The target is the chaperone modulator CbpM from Verrucomicrobium.

Target sequence: MNPTDPAESETFTVHSLEGVVELTHTSRHLVAVYCRHGFISPLSEEVHGGWTFDDEAVRKLRRMESMRSAFGINLAGLHLIEELQQELETLREEVRFLRGQVR

Starting antibody Fv, numbered sequentially along each chain: VH: EVQLVESGGGVVQPGGSLRLSCAASGFSFSGNTLHWVRQAPGKGLEWVSVIMSRIGRTYYADSVKGRFSISRDDSKNSLYLQMNSLRTEDTALYYCAKLIRVEDDDDNDFYEALDVWGQGTTVTVSS VL: QSVLTQPPSASGTPGQRVTISCSGSSSTFGLFDMNWYQQLPGTAPKLLIYSDDKRASGVPDRFSGSKSGTSASLAISGLQSEDEADYYCAAILVYMKVVFGGGTKLTVL

Predicted complex (target, then binder):
Amino acid sequence: MNPTDPAESETFTVHSLEGVVELTHTSRHLVAVYCRHGFISPLSEEVHGGWTFDDEAVRKLRRMESMRSAFGINLAGLHLIEELQQELETLREEVRFLRGQVR
Amino acid sequence: EVQLVESGGGVVQPGGSLRLSCAASGFSFSGNTLHWVRQAPGKGLEWVSVIMSRIGRTYYADSVKGRFSISRDDSKNSLYLQMNSLRTEDTALYYCAKLIRVEDDDDNDFYEALDVWGQGTTVTVSS
Amino acid sequence: QSVLTQPPSASGTPGQRVTISCSGSSSTFGLFDMNWYQQLPGTAPKLLIYSDDKRASGVPDRFSGSKSGTSASLAISGLQSEDEADYYCAAILVYMKVVFGGGTKLTVL
């Protein structure tokens, strides 16, 4: 599958499902599990040529696989980590807002 | 034992609102993903909504998006479906269902399906 | 639009083998597992098959499932009168969205 034209999107790369499997050392089944749980999503669900993913999906999948293999973090743990990251970002936004009001 | 019991169904006019409840017992509510599925009279099953475990992410079928809101209360082991702007095509038997994970011998592989279903609660939208 | 298509009806006589097909409308269904549900008259659906071909707890071995690409099949051997029910294929896709087939009403003659 050809990636997108380099001139069309700055350094934008499209990966086939097979490419994602090779780049992340995961299985097709595990990619499906991550998609089902909303950790990653394909760029296209029903486009001819099959499933495609962007670099962000590949990076996130690598991060999750690294956490799973290095620390034995299961799916429940990955959900908890995402929850904590969401809370942290919410608090960071609140701090930015409050600092803006002082200034 | 895992058990789900729906309630709160009834008869409402188009444009009305109704809140369904599903009481869960026999499992850790916060660790489980829960769905609403409906079945119009004489018709097949139609997925409505999901609320995922722990982080509380929610997703909806296009037919109900913007009108229905799924929520959970871990302290009461309860799942809710708030239904607003009801239409006649929302008339159905509404089930809650629990996602089960069946782990395989394979490393980090899961198989998931809706294993436990309640008996349903009937919603009728008619003028 | 992701659709699973089943024949609306099927029939057989006791002791026969019946198959129920399920065809996915897009390549999406090749990535995700197929599940099967049995719905006896007046009851909630019951999980029958998960992960394409694995029987749920308590399901007799005369029920079997298979999947190739985006198409799946449920087979019932040794058909019994209590097998008269509606049968649904289903897949859990991205974001936990569930797609059900239209259902097949099985009649035991």
């Amino acid at each position: 599958m050809n990636p997108t034209d380099p001139a069309e999107s700055e350094t934008f790369t499209v990966h086939s499902l097979e490419g994602v499997v090779e780049l992340t050392h995961t299985s097709r089944h595990l990619v499906a599990v991550y998609c089902r749980h909303g950790f990653i999503s394909p760029l296209s669900e029903e486009v001819h040529g099959g499933w495609t993913f962007d670099d962000e999906a590949v990076r996130k999948l690598r991060r999750m696989e690294s956490m799973r293999s290095a620390f034995g973090i299961n799916l429940a743990g990955l959900h908890l980590i995402e929850e904590l990251q969401q809370e942290l970002e919410t608090l960071r936004e609140e701090v930015r807002f409050l600092r803006g009001q002082v200034r | 034992e895992v058990q789900l019991v729906e309630s709160g169904g009834g008869v409402v006019q188009p444009g009305g609102s109704l809140r369904l409840s599903c009481a869960a017992s026999g499992f850790s509510f916060s660790g489980n993903t829960l769905h609403w599925v409906r079945q119009a009279p004489g018709k097949g099953l139609e997925w409505v909504s999901v609320i995922m475990s722990r982080i509380g992410r929610t997703y909806y079928a296009d037919s109900v998006k913007g009108r229905f809101s799924i929520s959970r209360d871990d302290s009461k082991n309860s799942l809710y479906l708030q239904m607003n702007s009801l239409r006649t095509e929302d008339t159905a038997l509404y089930y809650c269902a629990k996602l089960i994970r069946v782990e395989d011998d394979d490393d980090n592989d899961f198989y998931e399906a809706l294993d436990v279903w309640g008996q349903g609660t009937t919603v009728t939208v008619s003028s | 639009q992701s659709v699973l298509t089943q024949p609306p009806s099927a029939s057989g006589t006791p002791g026969q083998r019946v198959t129920i097909s399920c065809s996915g409308s897009s390549s999406t269904f090749g990535l995700f597992d197929m599940n099967w549900y049995q719905q006896l008259p007046g009851t909630a659906p019951k999980l029958l098959i998960y992960s394409d071909d694995k029987r749920a707890s308590g399901v007799p071995d005369r029920f079997s499932g298979s999947k190739s690409g985006t198409s799946a099949s449920l087979a019932i051997s040794g058909l019994q009168s209590e097998d008269e029910a509606d049968y649904y294929c289903a897949a859990i896709l991205v974001y936990m969205k569930v797609v059900f087939g239209g259902g097949t009403k099985l009649t035991v003659l």

All structures and binding effects described here come from a prediction model and are not laboratory measurements.

The first design carries heavy F110->W/light I92->T, and the modelled interface deteriorates. In the parent sequence, heavy F110 rests against target V33 and L75 and forms a backbone hydrogen bond to target H29, while light I92 lies against target R36. The model cannot place the new design reliably, so neither substitution can be singled out.

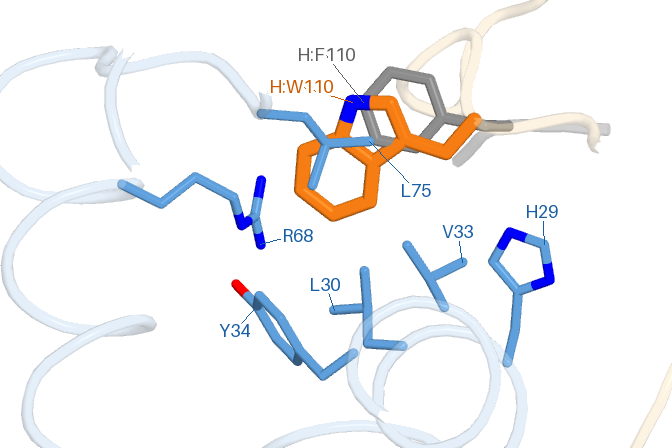
Heavy F110->W near target H29, V33 and L75, with the old side chain gray, the new one orange and the target blue. Throughout, dashed lines are the polar contacts of just the one model drawn; the discussion ignores those that don't recur across predictions.

With light L93->G, in CDR-L3, predicted affinity rises. Leucine and glycine both only graze target R36, so the contacts do not explain the gain. This design becomes the parent sequence.

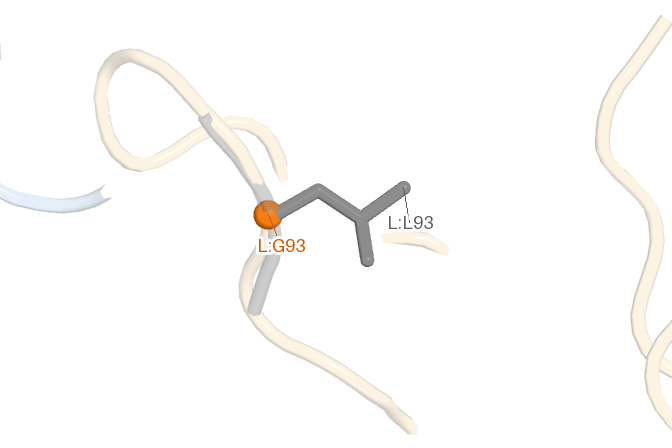
Light L93->G, with no target residue close enough to draw.

Light F32->N/light Y95->S is predicted to be harmful. Light F32 covers target A32 and W51, whereas asparagine hardly reaches W51. Serine at light 95 keeps the backbone hydrogen bonds to target C35 and R36 but loses tyrosine's contacts with G38 and S41. New hydrogen bonds elsewhere apparently do not make up for two missing rings.

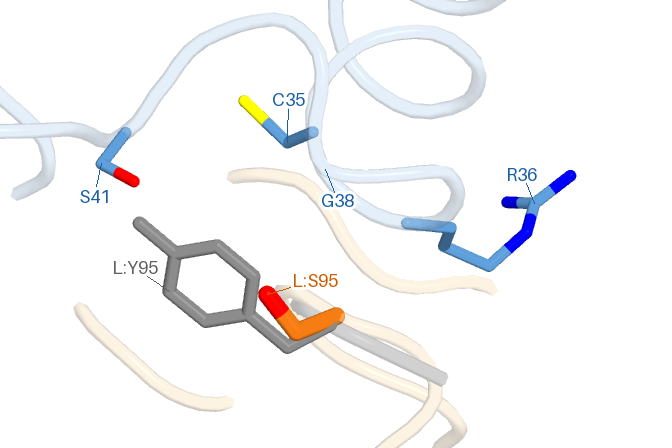
Light Y95->S beside target C35, R36, G38 and S41.

For heavy D109->N/light I92->R, predicted affinity falls sharply. The original residues touch target H29 and R36, respectively, and the substituted antibody has no dependable modelled position. A positive charge beside target R36 could be repulsive, though this pair alone cannot establish that.

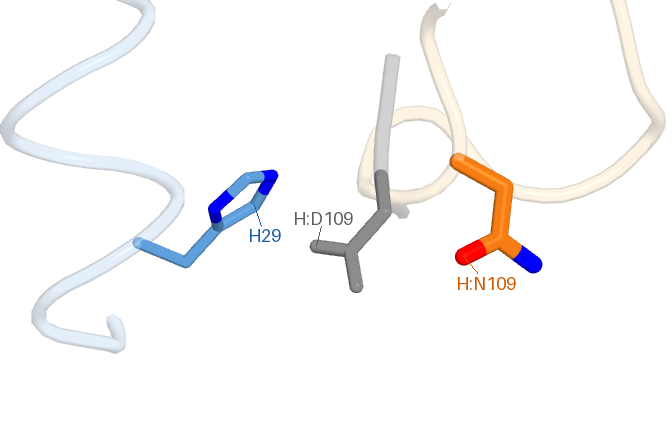
Heavy D109->N beside target H29.

Heavy Y111->H, in CDR-H3, is predicted to be harmless. The smaller ring largely lets go of target H29, while heavy D109 gains a hydrogen bond to that residue. The tyrosine contact seems dispensable, but with no gain the parent sequence stays.

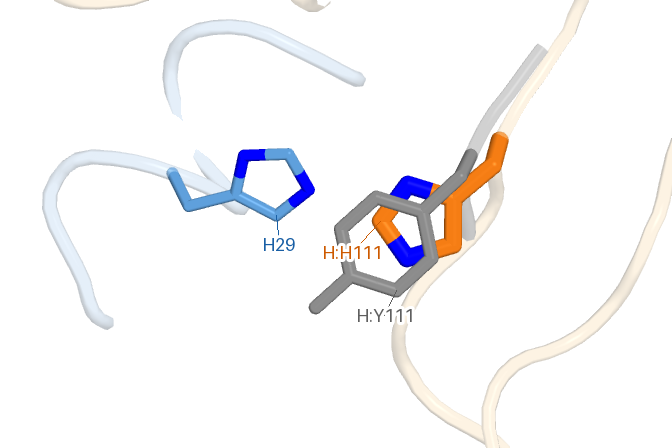
Heavy Y111->H beside target H29.

Light M96->I makes the modelled interaction much weaker. Methionine lies across target R36 and H37. Isoleucine keeps the R36 contact and its backbone hydrogen bond but misses H37, which heavy M52 also releases. This spot in CDR-L3 probably needs the reach and flexibility of an unbranched side chain.

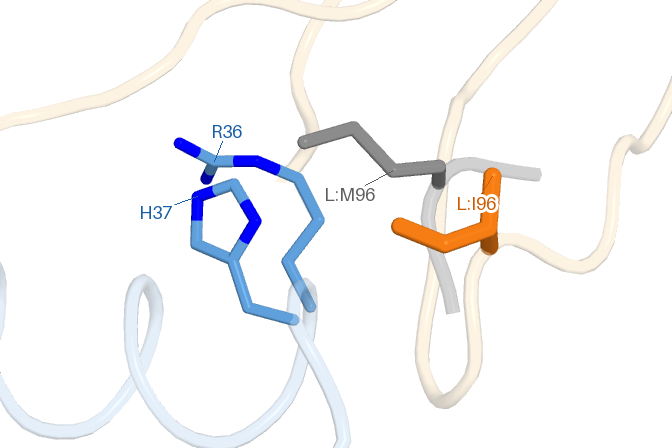
Light M96->I beside target R36 and H37.

The predicted effect of light Y95->L is neutral. Leucine gives up the contacts with target G38 and S41, yet the backbone hydrogen bonds to C35 and R36 persist. The main chain seems to matter most here, which points toward light F32->N as the costlier half of the earlier pair.

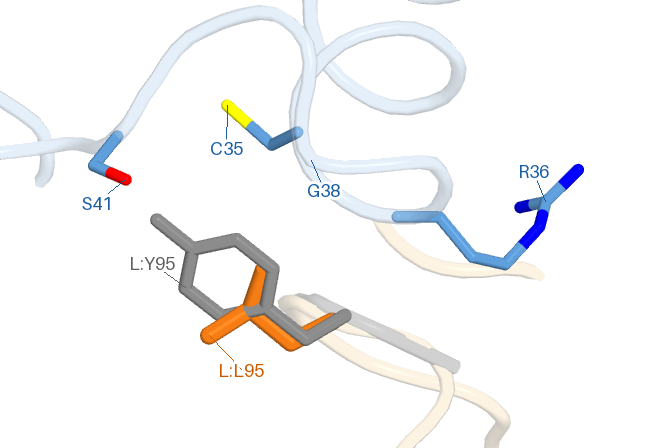
Light Y95->L beside target C35, R36, G38 and S41.

The modelled interface deteriorates with heavy R57->F/light F32->M. Heavy R57, in CDR-H2, loses its salt bridge to target E82, and the replacement ring merely brushes Q86. Methionine at light 32 fails to hold target A32 and W51. Either loss could be responsible, although this is the second setback involving light F32.

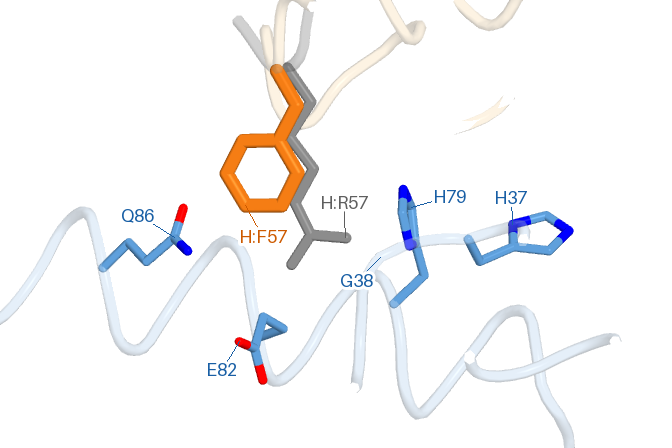
Heavy R57->F near target H79, E82 and Q86.

Light Y95->K leaves predicted affinity essentially unchanged. Like leucine, lysine drops the contacts with target G38 and S41 and preserves both backbone hydrogen bonds. Tolerance of such different side chains supports a main-chain role for this position.

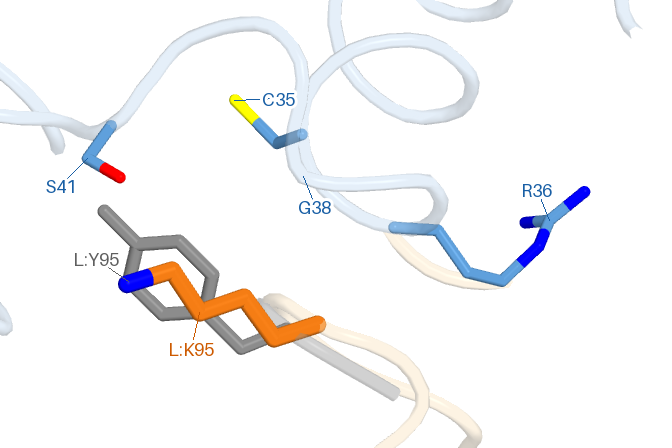
Light Y95->K beside target C35, R36, G38 and S41.

Heavy D109->N/light G93->M has a neutral predicted effect. Asparagine loosens the contact with target H29, and methionine is as marginal to target R36 as glycine. Light 93 apparently can accept bulk. Since heavy D109->N is tolerated here, light I92->R is the likelier cause of the earlier sharp fall.

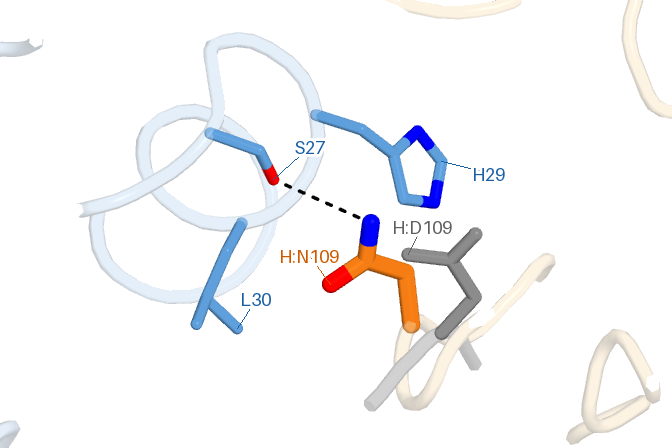
Heavy D109->N near target S27, H29 and L30.

With heavy I55->T/light L31->R, the modelled interaction gets far weaker. Threonine almost loses isoleucine's contact with target E83. Light L31, in CDR-L1, nestles among target L17, R28 and W51, while arginine keeps only L17 and shifts toward G50. Light T28 also leaves target W51. A charge may suit this largely nonpolar patch poorly, especially near target R28, but the two effects are not separated.

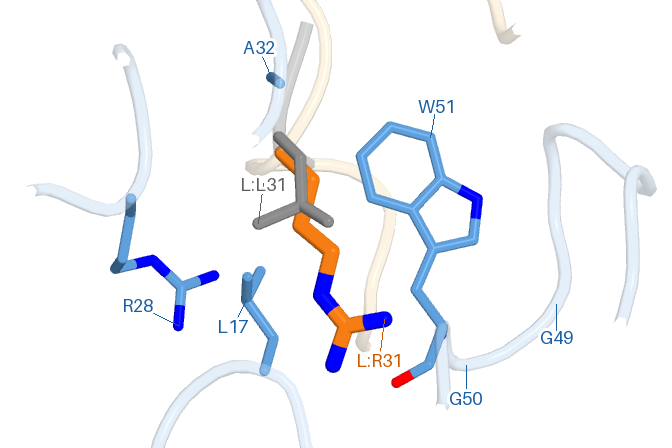
Light L31->R near target L17, R28, G50 and W51.

The predicted effect of light D33->T/light G93->P is negative. Light 33 loses its faint contacts with target H29 and R36, and proline at light 93 meets target V47. Heavy D109 and Y111 release target H29, and heavy E112 no longer leans on target H37. Either substitution might reshape the loops enough to disturb the neighboring CDR-H3.

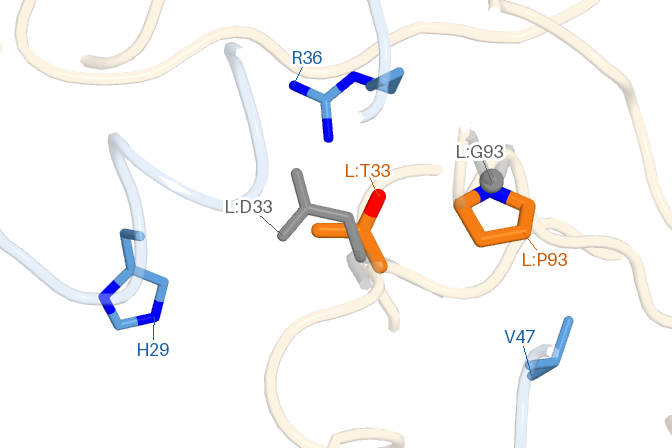
Light G93->P/light D33->T near target H29, R36 and V47.

Predicted affinity holds steady with heavy I55->K. Lysine lies against target E83 just as isoleucine does, plausibly through its hydrocarbon stem, and heavy R54 gains a salt bridge to that glutamate. The extra positive charge brings no net benefit.

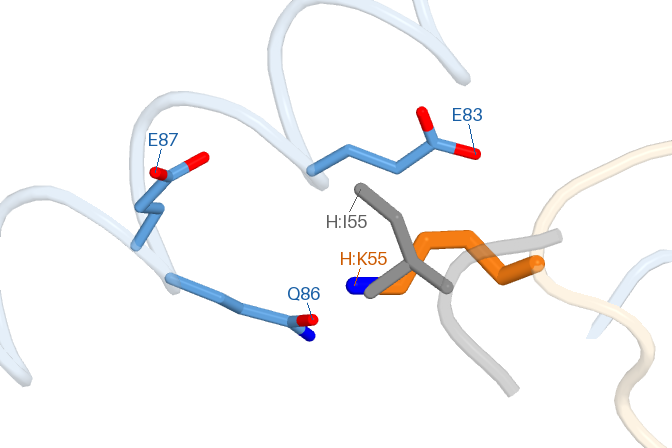
Heavy I55->K near target E83, Q86 and E87.

Heavy I55->R/heavy N108->D is predicted to be harmless. Arginine maintains the contact with target E83, and heavy 108 trades a hydrogen bond to target R68 for a salt bridge. Both charges complement the target, yet the design is no better, perhaps because pairing them means shedding bound water.

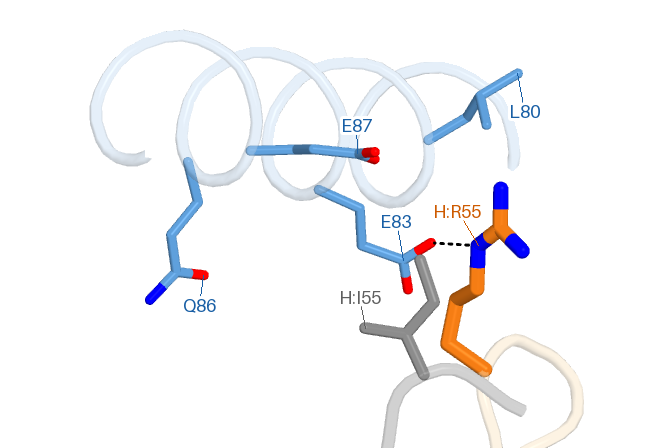
Heavy I55->R near target L80, E83, Q86 and E87.

Predicted affinity falls with light I92->W. Tryptophan still touches target R36, as isoleucine does, but light T28 loses target W51. The bulky ring may displace nearby loops. Together with the threonine and arginine designs, this suggests that a medium-sized nonpolar residue fits best.

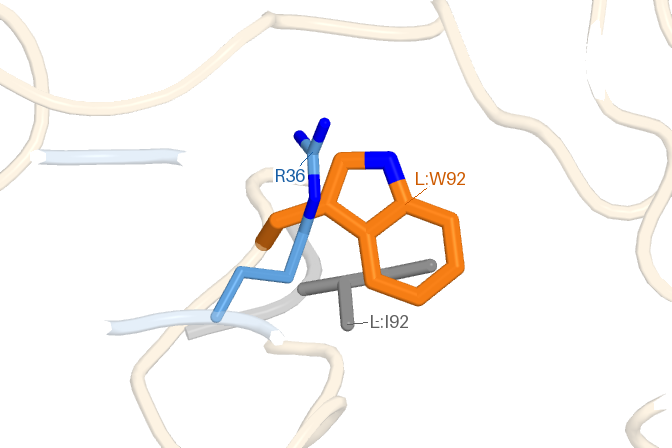
Light I92->W beside target R36.

With heavy T33->F/heavy E112->D, the modelled interface improves. Heavy T33, in CDR-H1, has no lasting contact, whereas phenylalanine reaches target H79. The shorter acid at heavy 112 keeps the salt bridge to target R36 and the hydrogen bond to H37, though it no longer nestles against that ring.

In CDR-H2, heavy S53 now meets target E83, heavy R54 forms a salt bridge with target E87, and heavy R57 exchanges its bridge to target E82 for a hydrogen bond to H79. A closer fit along this helix may explain the gain, but neither substitution is tested alone. Both enter the parent sequence.

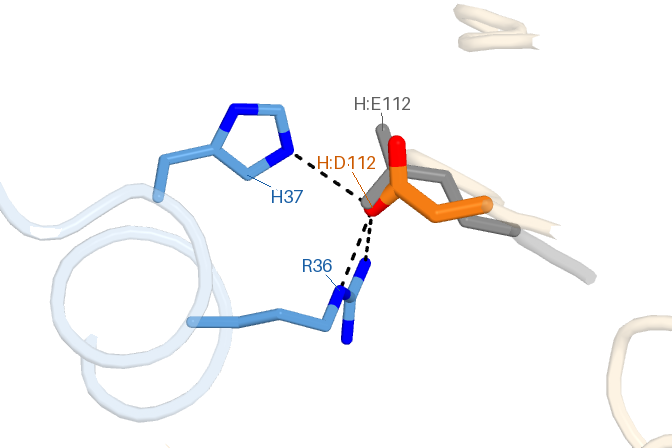
Heavy E112->D beside target R36 and H37.

Heavy I55->N/light V94->T weakens the modelled interaction. Asparagine replaces isoleucine's contacts with target E83 and Q86 with a hydrogen bond to the E83 backbone. Light V94 touches target C35, P42 and W51, but the similarly shaped threonine keeps only C35. Both substitutions remove nonpolar surface, a plausible shared cause.

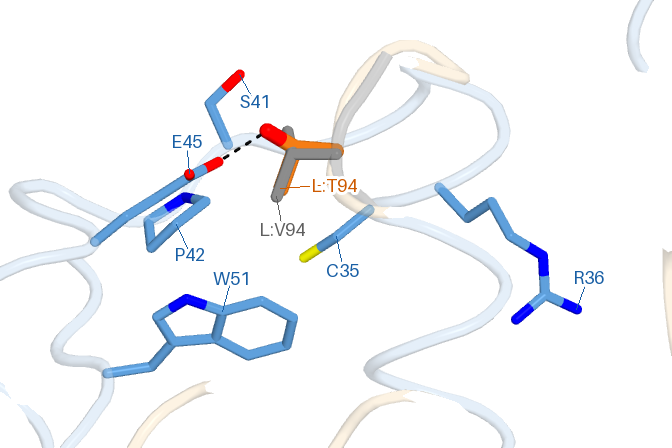
Light V94->T near target C35, P42 and W51.

Light G30->D makes no appreciable difference to predicted affinity. Glycine has no persistent contact, while aspartate forms a salt bridge with target R28. As at heavy 108, a new charge pair brings no advantage, and the parent sequence is retained.

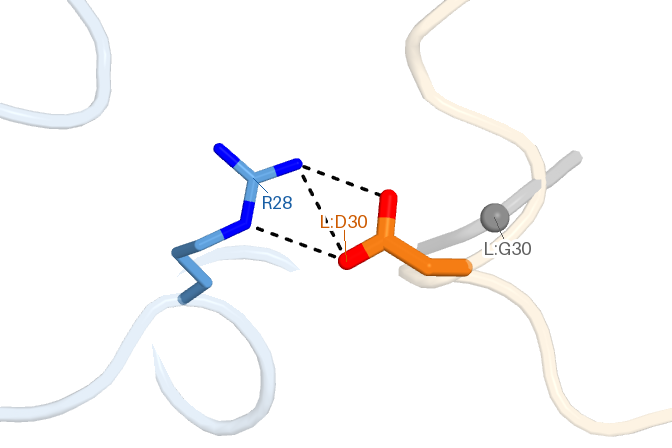
Light G30->D beside target R28.

The best design overall carries heavy T33->F/heavy E112->D/light L93->G. Its predicted binding is far better than that of the starting antibody, and the modelled interface is moderately confident.

Final sequences: VH: EVQLVESGGGVVQPGGSLRLSCAASGFSFSGNFLHWVRQAPGKGLEWVSVIMSRIGRTYYADSVKGRFSISRDDSKNSLYLQMNSLRTEDTALYYCAKLIRVEDDDDNDFYDALDVWGQGTTVTVSS VL: QSVLTQPPSASGTPGQRVTISCSGSSSTFGLFDMNWYQQLPGTAPKLLIYSDDKRASGVPDRFSGSKSGTSASLAISGLQSEDEADYYCAAIGVYMKVVFGGGTKLTVL

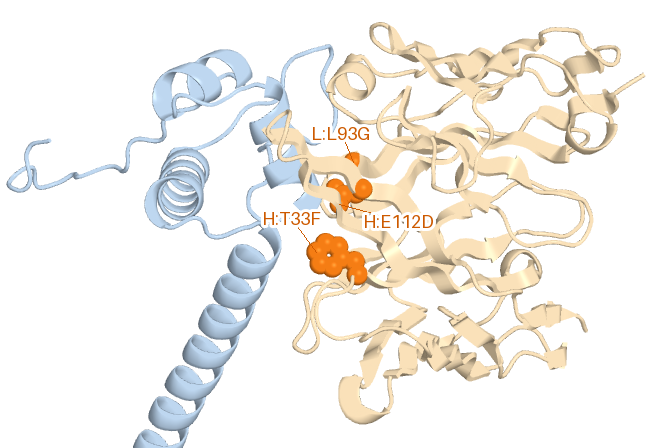
The final complex, with the target pale blue, the antibody pale orange and the substituted side chains as orange spheres.

The predictions favor a binder centered on target R36 and H37, with a flexible methionine at light 96, a medium-sized nonpolar residue at light 92 and an acid at heavy 112. Light 95 and 96 supply backbone hydrogen bonds to target C35 and R36, and the side chain at light 95 can vary. The clearest things to avoid are isoleucine at light 96 and tryptophan at light 92.

On weaker evidence from paired substitutions, the predictions favor nonpolar cover of target W51 by light L31, F32 and V94, and phenylalanines at heavy 110, against target V33 and L75, and heavy 33, against target H79. Heavy 55 accepts isoleucine, lysine or arginine along target E83. Short polar residues there, polar or charged replacements around target W51, and arginine at light 92 all appear in designs with weaker predicted binding. Additional salt bridges to target R28 or R68 offer no predicted gain.